Mutating a nanobody against a cellobiose-specific PTS IIB component

The target was the PTS system cellobiose-specific IIB component from Erysipelotrichales, or possibly one domain of it: MNILLVCACGASTSILVEAMKNALTESEADWFIEAKSIQEVKESVGKYDVILMAPQIRYQRKMLEEIAAPYDIRVLDIDSVAYGTCNGEKILNSVRSL

The starting binder was this nanobody: EVQLVESGGGLVQPGRSLTLSCAASGFTSDLYYMGWYRQAPGKQRELVAAITPGGPLYADSVKGRFTISRDNAKNSIYLQMNSLRPEDTALYYCALYQFYFDGDDFDVKEYWGQGTQVTVSS

Co-folded model of the target and the binder:
């Protein structure tokens, strides 16, 4: 599973990425998680299975879905409370339930 | 007006220790996350350690060697760096993230210090 977190400012998402990695189970050890800005997504989008959209960039959902559509990649919202409390487990549960 | 001042960097030999400090001032609301990032020449800035509501988080490359801590009375965080290696050489930045919920809206503001240099060399 290759997971991309997309945000307006990549630095704060680094903490979430680390919290999600800490919440991975042994069966998920090969899952790949990284963060990119929305400007960087287009050049590399094809390598991911799912995109998680940070709450501060919700206004760009349509553009992100258009970038993802040719690759059949799901775009999911990151819950604002989970983002603000750095709850990596809760965010991972959104991916696990696909 | 949030200000972050890093200190404690220097030149040290491999295997030695350093303690970095970051003093925060000028904030007026809830302070949620602070952490340490580093940037080596020619590389992107990377997370080193952070203090979150769920406790401390560490990058894999520093687990077991580095410890982040907080002194609420001084509005400061610290990074104890043990068993230093040449690959730990970088400019180390303190960061502060302040999160806002405004009705249904969500916002985050990021603040950065100027950095303190750590050089690990023989």
């Amino acid at each position: 599973m290759n997971i991309l977190l997309v945000c307006a400012c990549g630095a704060s998402t680094s903490i979430l990425v680390e919290a999600m990695k800490n919440a991975l189970t042994e069966s998920e050890a090969d899952w790949f998680i990284e963060a990119k800005s929305i400007q960087e997504v287009k050049e590399s989008v094809g390598k991911y299975d799912v995109i998680l959209m940070a709450p501060q960039i919700r206004y760009q959902r349509k553009m992100l879905e258009e970038i993802a559509a040719p690759y059949d990649i799901r775009v999911l919202d990151i819950d604002s409370v989970a983002y603000g409390t750095c709850n990596g487990e809760k965010i991972l549960n959104s991916v696990r339930s696909l | 007006e949030v200000q972050l001042v890093e200190s404690g960097g220097g030149l040290v030999q491999p295997g030695r220790s350093l303690t970095l400090s970051c003093a925060a001032s000028g904030f007026t609301s809830d302070l949620y996350y602070m952490g340490w990032y580093r940037q080596a020449p020619g590389k992107q800035r990377e997370l080193v350690a952070a203090i979150t509501p769920g406790g401390p988080l560490y990058a894999d490359s520093v687990k077991g060697r580095f410890t982040i801590s907080r002194d609420n009375a001084k509005n400061s965080i610290y990074l104890q760096m043990n068993s230093l290696r040449p690959e730990d050489t970088a400019l180390y930045y303190c960061a502060l993230y302040q999160f806002y919920f405004d009705g249904d809206d969500f916002d985050v503001k990021e603040y950065w210090g100027q950095g303190t240099q750590v050089t690990v060399s023989s």

The site comprised a helical stretch of the target from A11 to N22, a second from S80 to T85, and loop residues P55, Q56, R58 and C86. The binder's framework and CDR2 loop lay along the first stretch, its CDR1 loop met the second, and CDR3 reached both. Positions are numbered sequentially along each chain, not by an antibody scheme. All structures and binding effects here were computed, not measured in a laboratory.

Candidate 1. With Y to F at position 97 in CDR3, predicted affinity rose relative to the starting design. Both rings lay against target A11, S12 and I15, so this largely nonpolar patch apparently had no need of the hydroxyl. Elsewhere, binder Y37 gained a hydrogen bond to target S14, while binder F106 lost contact with target G84. The mutation was kept.

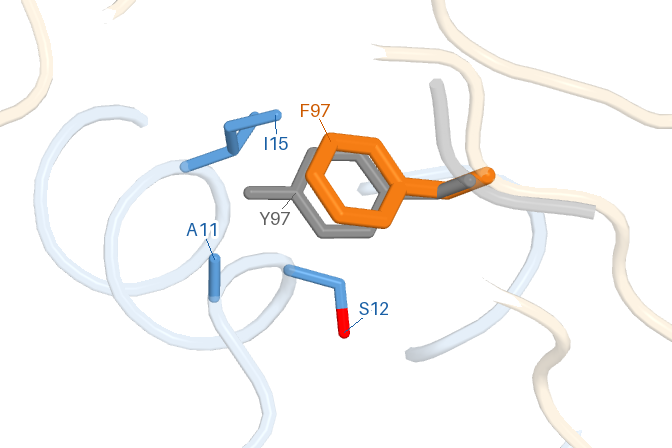
Y to F at position 97 beside target A11, S12 and I15, with the old side chain gray, the new one orange and target residues blue. Throughout, dashed lines are the polar contacts of just the one model drawn; the description keeps to bonds found in a majority of the models.

Candidate 2. Y to H at position 33 and D to G at position 104, when placed in the best design so far, left predicted binding about where it was. In CDR1, tyrosine had hydrogen-bonded to the target backbone from Y83 to C86; the smaller histidine bonded only to G84 and no longer reached I15. Glycine gave up a backbone hydrogen bond to target R58. A new contact between binder V108 and target Q56 may have compensated. Neither mutation was kept.

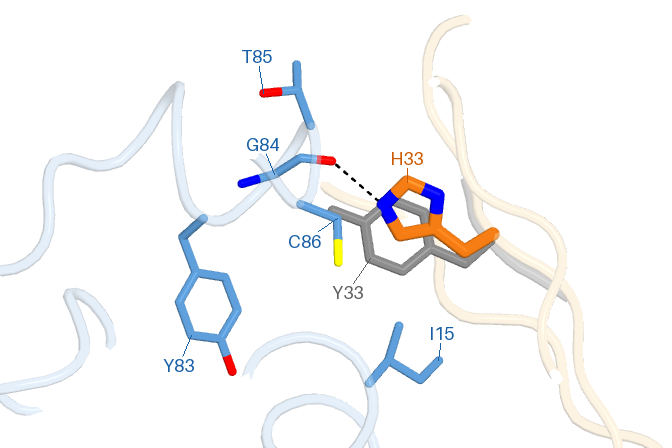
Y to H at position 33, with target I15 and Y83 to C86.

Candidate 3. Given Y to H at position 58 in CDR2, the nanobody was expected to bind about as strongly as the best design so far. Either ring only grazed target E18, suggesting little was at stake. Tyrosine stayed.

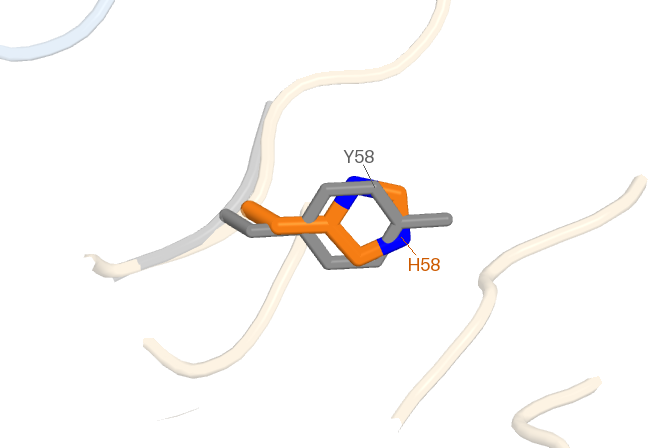
Y to H at position 58, with no target residue near enough to draw.

Candidate 4. For the variant with A to F at position 50 and F to Y at position 97, modelled affinity stayed roughly level. Both positions retained their partners, including target I15. Binder G54 gained a backbone hydrogen bond to target T85, while binder Y33 lost its hold on target G84. The larger residue at 50 may have offset the returning hydroxyl, but it was not tried alone. The pair was set aside.

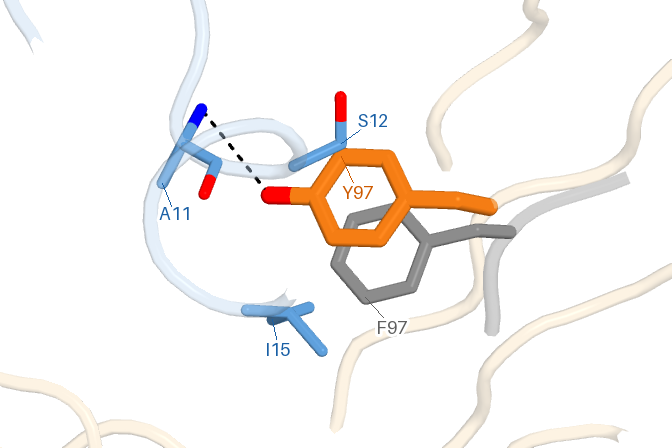
F to Y at position 97, with target A11, S12 and I15.

Candidate 5. L to P at position 57 and F to T at position 97 shifted predicted binding unfavorably. Leucine had rested on target E18 and A19, and phenylalanine on target A11, S12 and I15, but the variant could not be placed reliably. Proline restricts the backbone and threonine covers less surface than a ring, so either could have been responsible. Both were dropped.

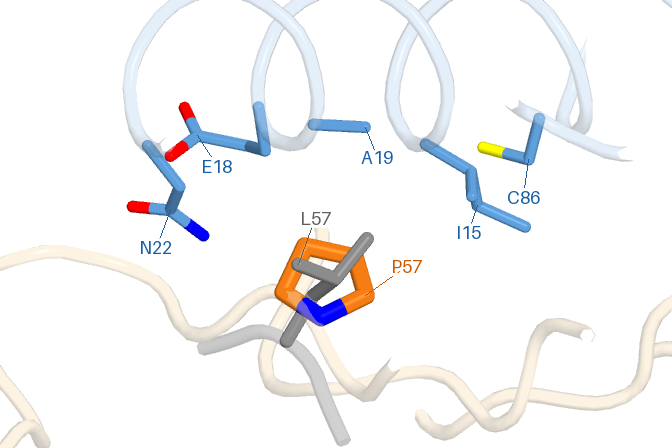
L to P at position 57, with target I15, E18, A19, N22 and C86.

Candidate 6. With L to V at position 57 and F to V at position 106, the nanobody was predicted to bind more strongly. Binder V57 still met target E18 and A19. Binder V106 retained target P55 and Y83 but left Q56 and S80, and the backbone of binder D104 gained a hydrogen bond to that serine. Less bulk may have let CDR3 settle differently, although neither mutation was isolated. Both were carried forward.

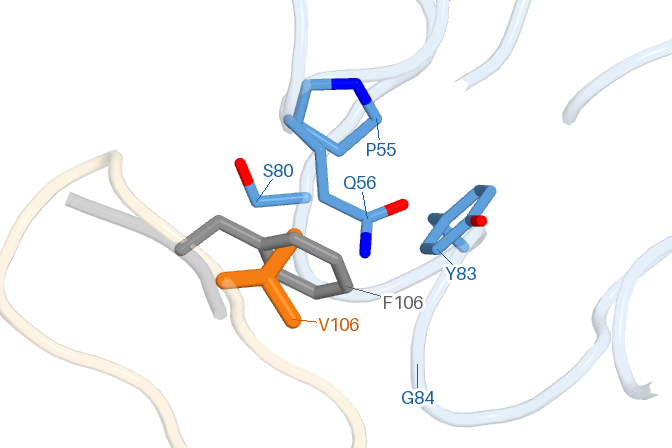
F to V at position 106, with target P55, Q56, S80, Y83 and G84.

Candidate 7. For Y to W at position 33 with V to E at position 108, computed affinity rose over the best design so far. Tyrosine had touched target I15 and C86; the broader tryptophan also reached S12 and G84 and hydrogen-bonded to the G84 backbone. Glutamate formed a hydrogen bond with target S12, which valine had only brushed. Together these gains plausibly outweighed contacts lost elsewhere with target Y83 and A11. Both mutations were kept.

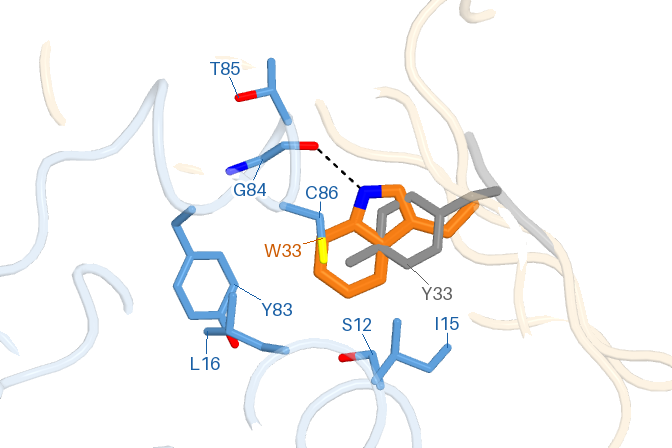
Y to W at position 33, with target S12, I15, L16 and Y83 to C86.

Candidate 8. T to S at position 52, D to T at position 105 and E to S at position 110 together shifted predicted binding favorably. Aspartate at 105 had hardly engaged the target, whereas threonine, offering both a methyl and a hydroxyl, sat against target P55 and hydrogen-bonded to its backbone. Binder S52 preserved the contact with target C86, and binder S110 made no lasting contact where glutamate had skimmed target A11. Binder W33 also reached target L16. All three were adopted, their separate contributions unknown.

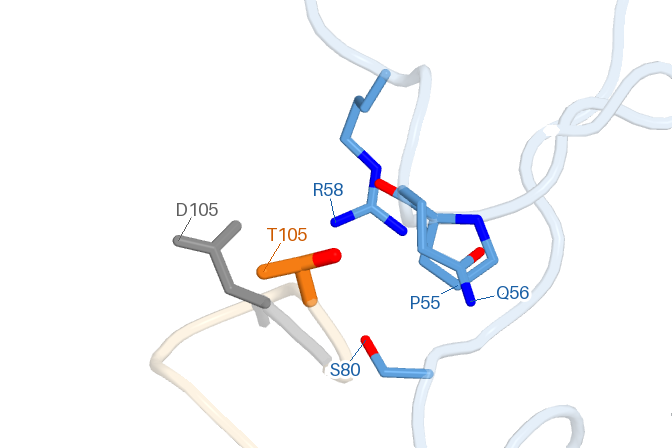
D to T at position 105, with target P55, Q56, R58 and S80.

Candidate 9. Given P to H at position 56, F to Y at position 101 and V to T at position 106, the nanobody was expected to bind far less strongly. The proline backbone had bonded to target N22, phenylalanine had covered target S80 and V81, and valine had met target P55. Adding polar groups to nonpolar contacts may have been costly, but no dependable model of the complex emerged to show this. None was kept.

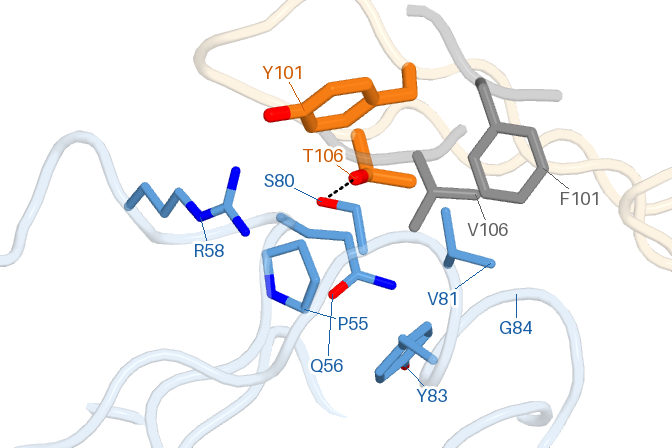
V to T at position 106 and F to Y at position 101, with target residues including P55, S80 and V81.

Candidate 10. For P to Y at position 53 with V to Y at position 57, predicted affinity fell sharply. Position 53 still touched target T85, and binder Y57 added target N22 and C86 to valine's partners. However, the backbone hydrogen bonds from binder G54 to target T85 and from binder P56 to target N22 disappeared. The large rings probably displaced CDR2, and both were discarded.

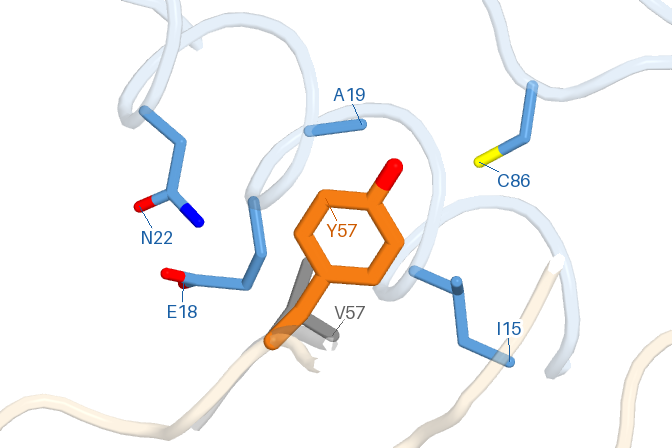
V to Y at position 57, with target I15, E18, A19, N22 and C86.

Candidate 11. P to L at position 56 and F to M at position 101 left modelled binding essentially unchanged. The hydrogen bond to target N22 used the binder's backbone and survived the swap. Methionine, also hydrophobic, took over the ring's contacts with target S80 and V81, although binder T105 lost its hydrogen bond to target P55. Neither mutation was adopted.

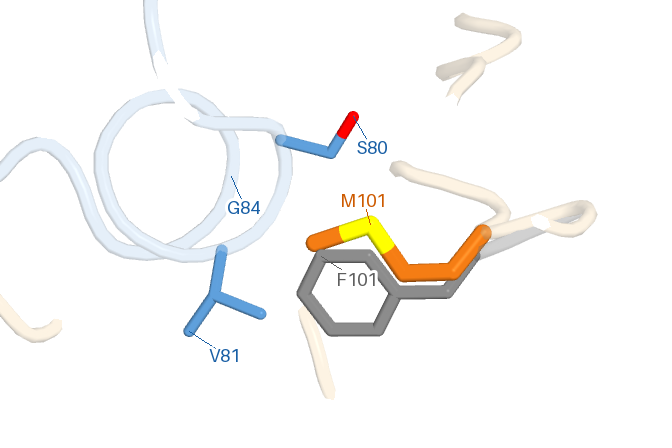
F to M at position 101, with target S80, V81 and G84.

Candidate 12. With P to I at position 53, F to T at position 97 and T to Q at position 105, the nanobody was predicted to bind much more weakly. The original residues had met target T85, the patch around I15, and P55, respectively. As with the earlier T97 variant, no trustworthy arrangement was found, casting suspicion on the loss of that ring without isolating it. All three were rejected.

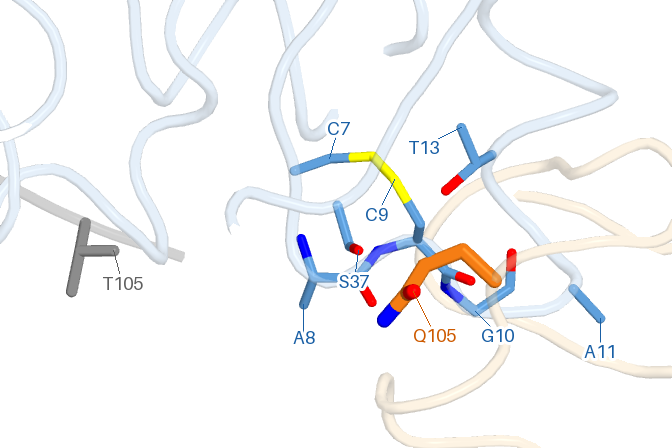
T to Q at position 105, with the variant laid onto the earlier design's pose near target C7 to A11, T13 and S37.

Candidate 13. For S to I at position 52 with V to Y at position 57, computed affinity fell steeply. Position 52 moved from target C86 to A19, and tyrosine touched target E18 but lost I15 and A19. Binder W33 also left target L16 and G84. Added bulk in CDR2 again seemed to disturb its neighbors, and neither mutation was kept.

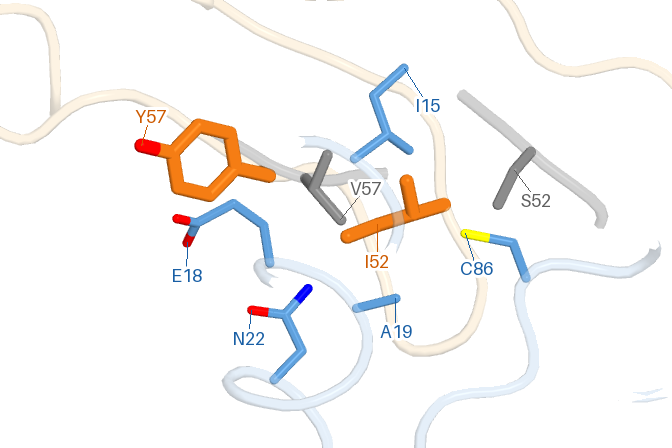
V to Y at position 57 and S to I at position 52, with target I15, E18, A19, N22 and C86.

Candidate 14. F to A at position 99, when placed in the best design so far, caused a large unfavorable shift in predicted binding. Alanine still touched target G84, but binder L31 lost that residue and binder W33 lost target S12 and L16. This suggested that the CDR3 ring propped CDR1 against the target. Phenylalanine stayed.

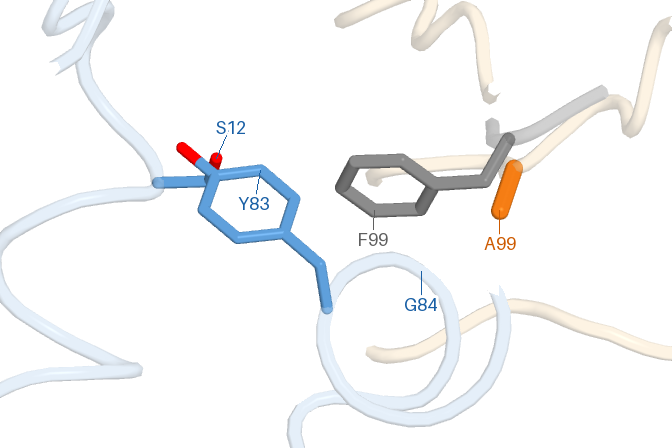
F to A at position 99, with target S12, Y83 and G84.

Candidate 15. Given Y to N at position 58 and F to L at position 101, the nanobody was expected to bind about as strongly as before. Position 58 remained on the fringe near target E18. Leucine held target V81 but lost S80, which binder G103 and V106 picked up, perhaps balancing the loss. The pair was not retained.

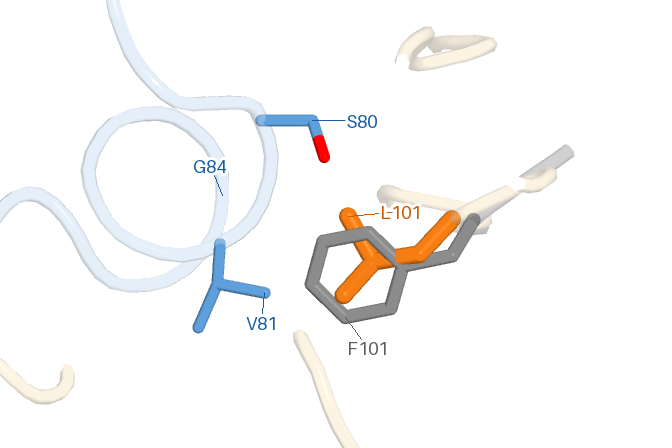
F to L at position 101, with target S80, V81 and G84.

Candidate 16. For G to R at position 54, F to I at position 97 and D to M at position 104, predicted affinity fell far below the best design so far. Arginine touched target C86 and N87 but lacked glycine's backbone hydrogen bond to target T85. Isoleucine fell short of target I15, and the backbone at 104 kept its bond to target R58 but not S80. Any of these losses could have mattered, and all three mutations were dropped.

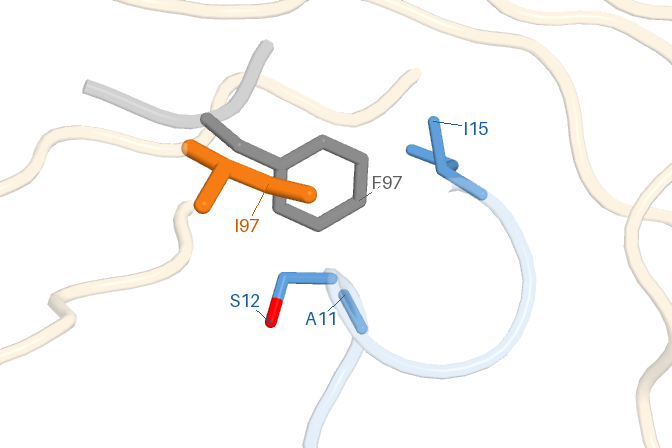
F to I at position 97, with target A11, S12 and I15.

The best design overall was candidate 8, with a confidently modelled interface and far better predicted binding than the start. Its new residues were W33, S52, V57, F97, T105, V106, E108 and S110: EVQLVESGGGLVQPGRSLTLSCAASGFTSDLYWMGWYRQAPGKQRELVAAISPGGPVYADSVKGRFTISRDNAKNSIYLQMNSLRPEDTALYYCALFQFYFDGDTVDEKSYWGQGTQVTVSS

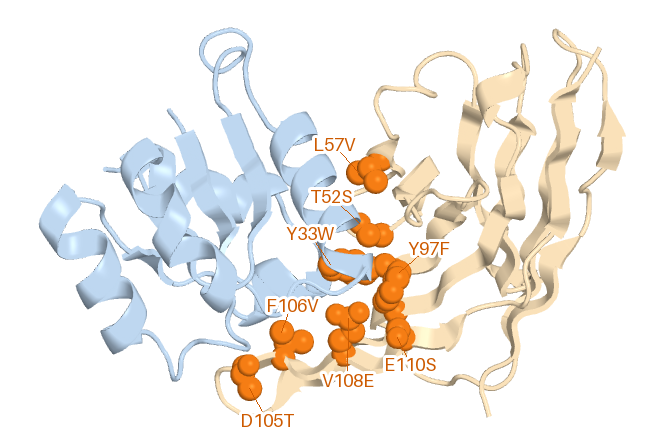
The final complex, with the target pale blue, the binder pale orange and side chains that differ from the start as orange spheres.

Against this target, the predictions favored an aromatic center: binder F97 on target A11, S12 and I15, binder W33 bridging the two helical stretches, and binder F99 beside target G84. Framework Y37, L47 and W112 lined the first stretch but were never varied. Around the center, the favored combinations included a small S52, compact valines at 57 and 106, and hydrogen-bonding T105 and E108, facing target P55 and S12 respectively. Binder position 101 tolerated other hydrophobic side chains, and position 58 mattered little. The predictions argued against removing the ring at 99 and, from combined mutations only, against nonaromatic residues at 97, tyrosine at 57 and CDR2 changes that broke the backbone hydrogen bonds to target T85 and N22.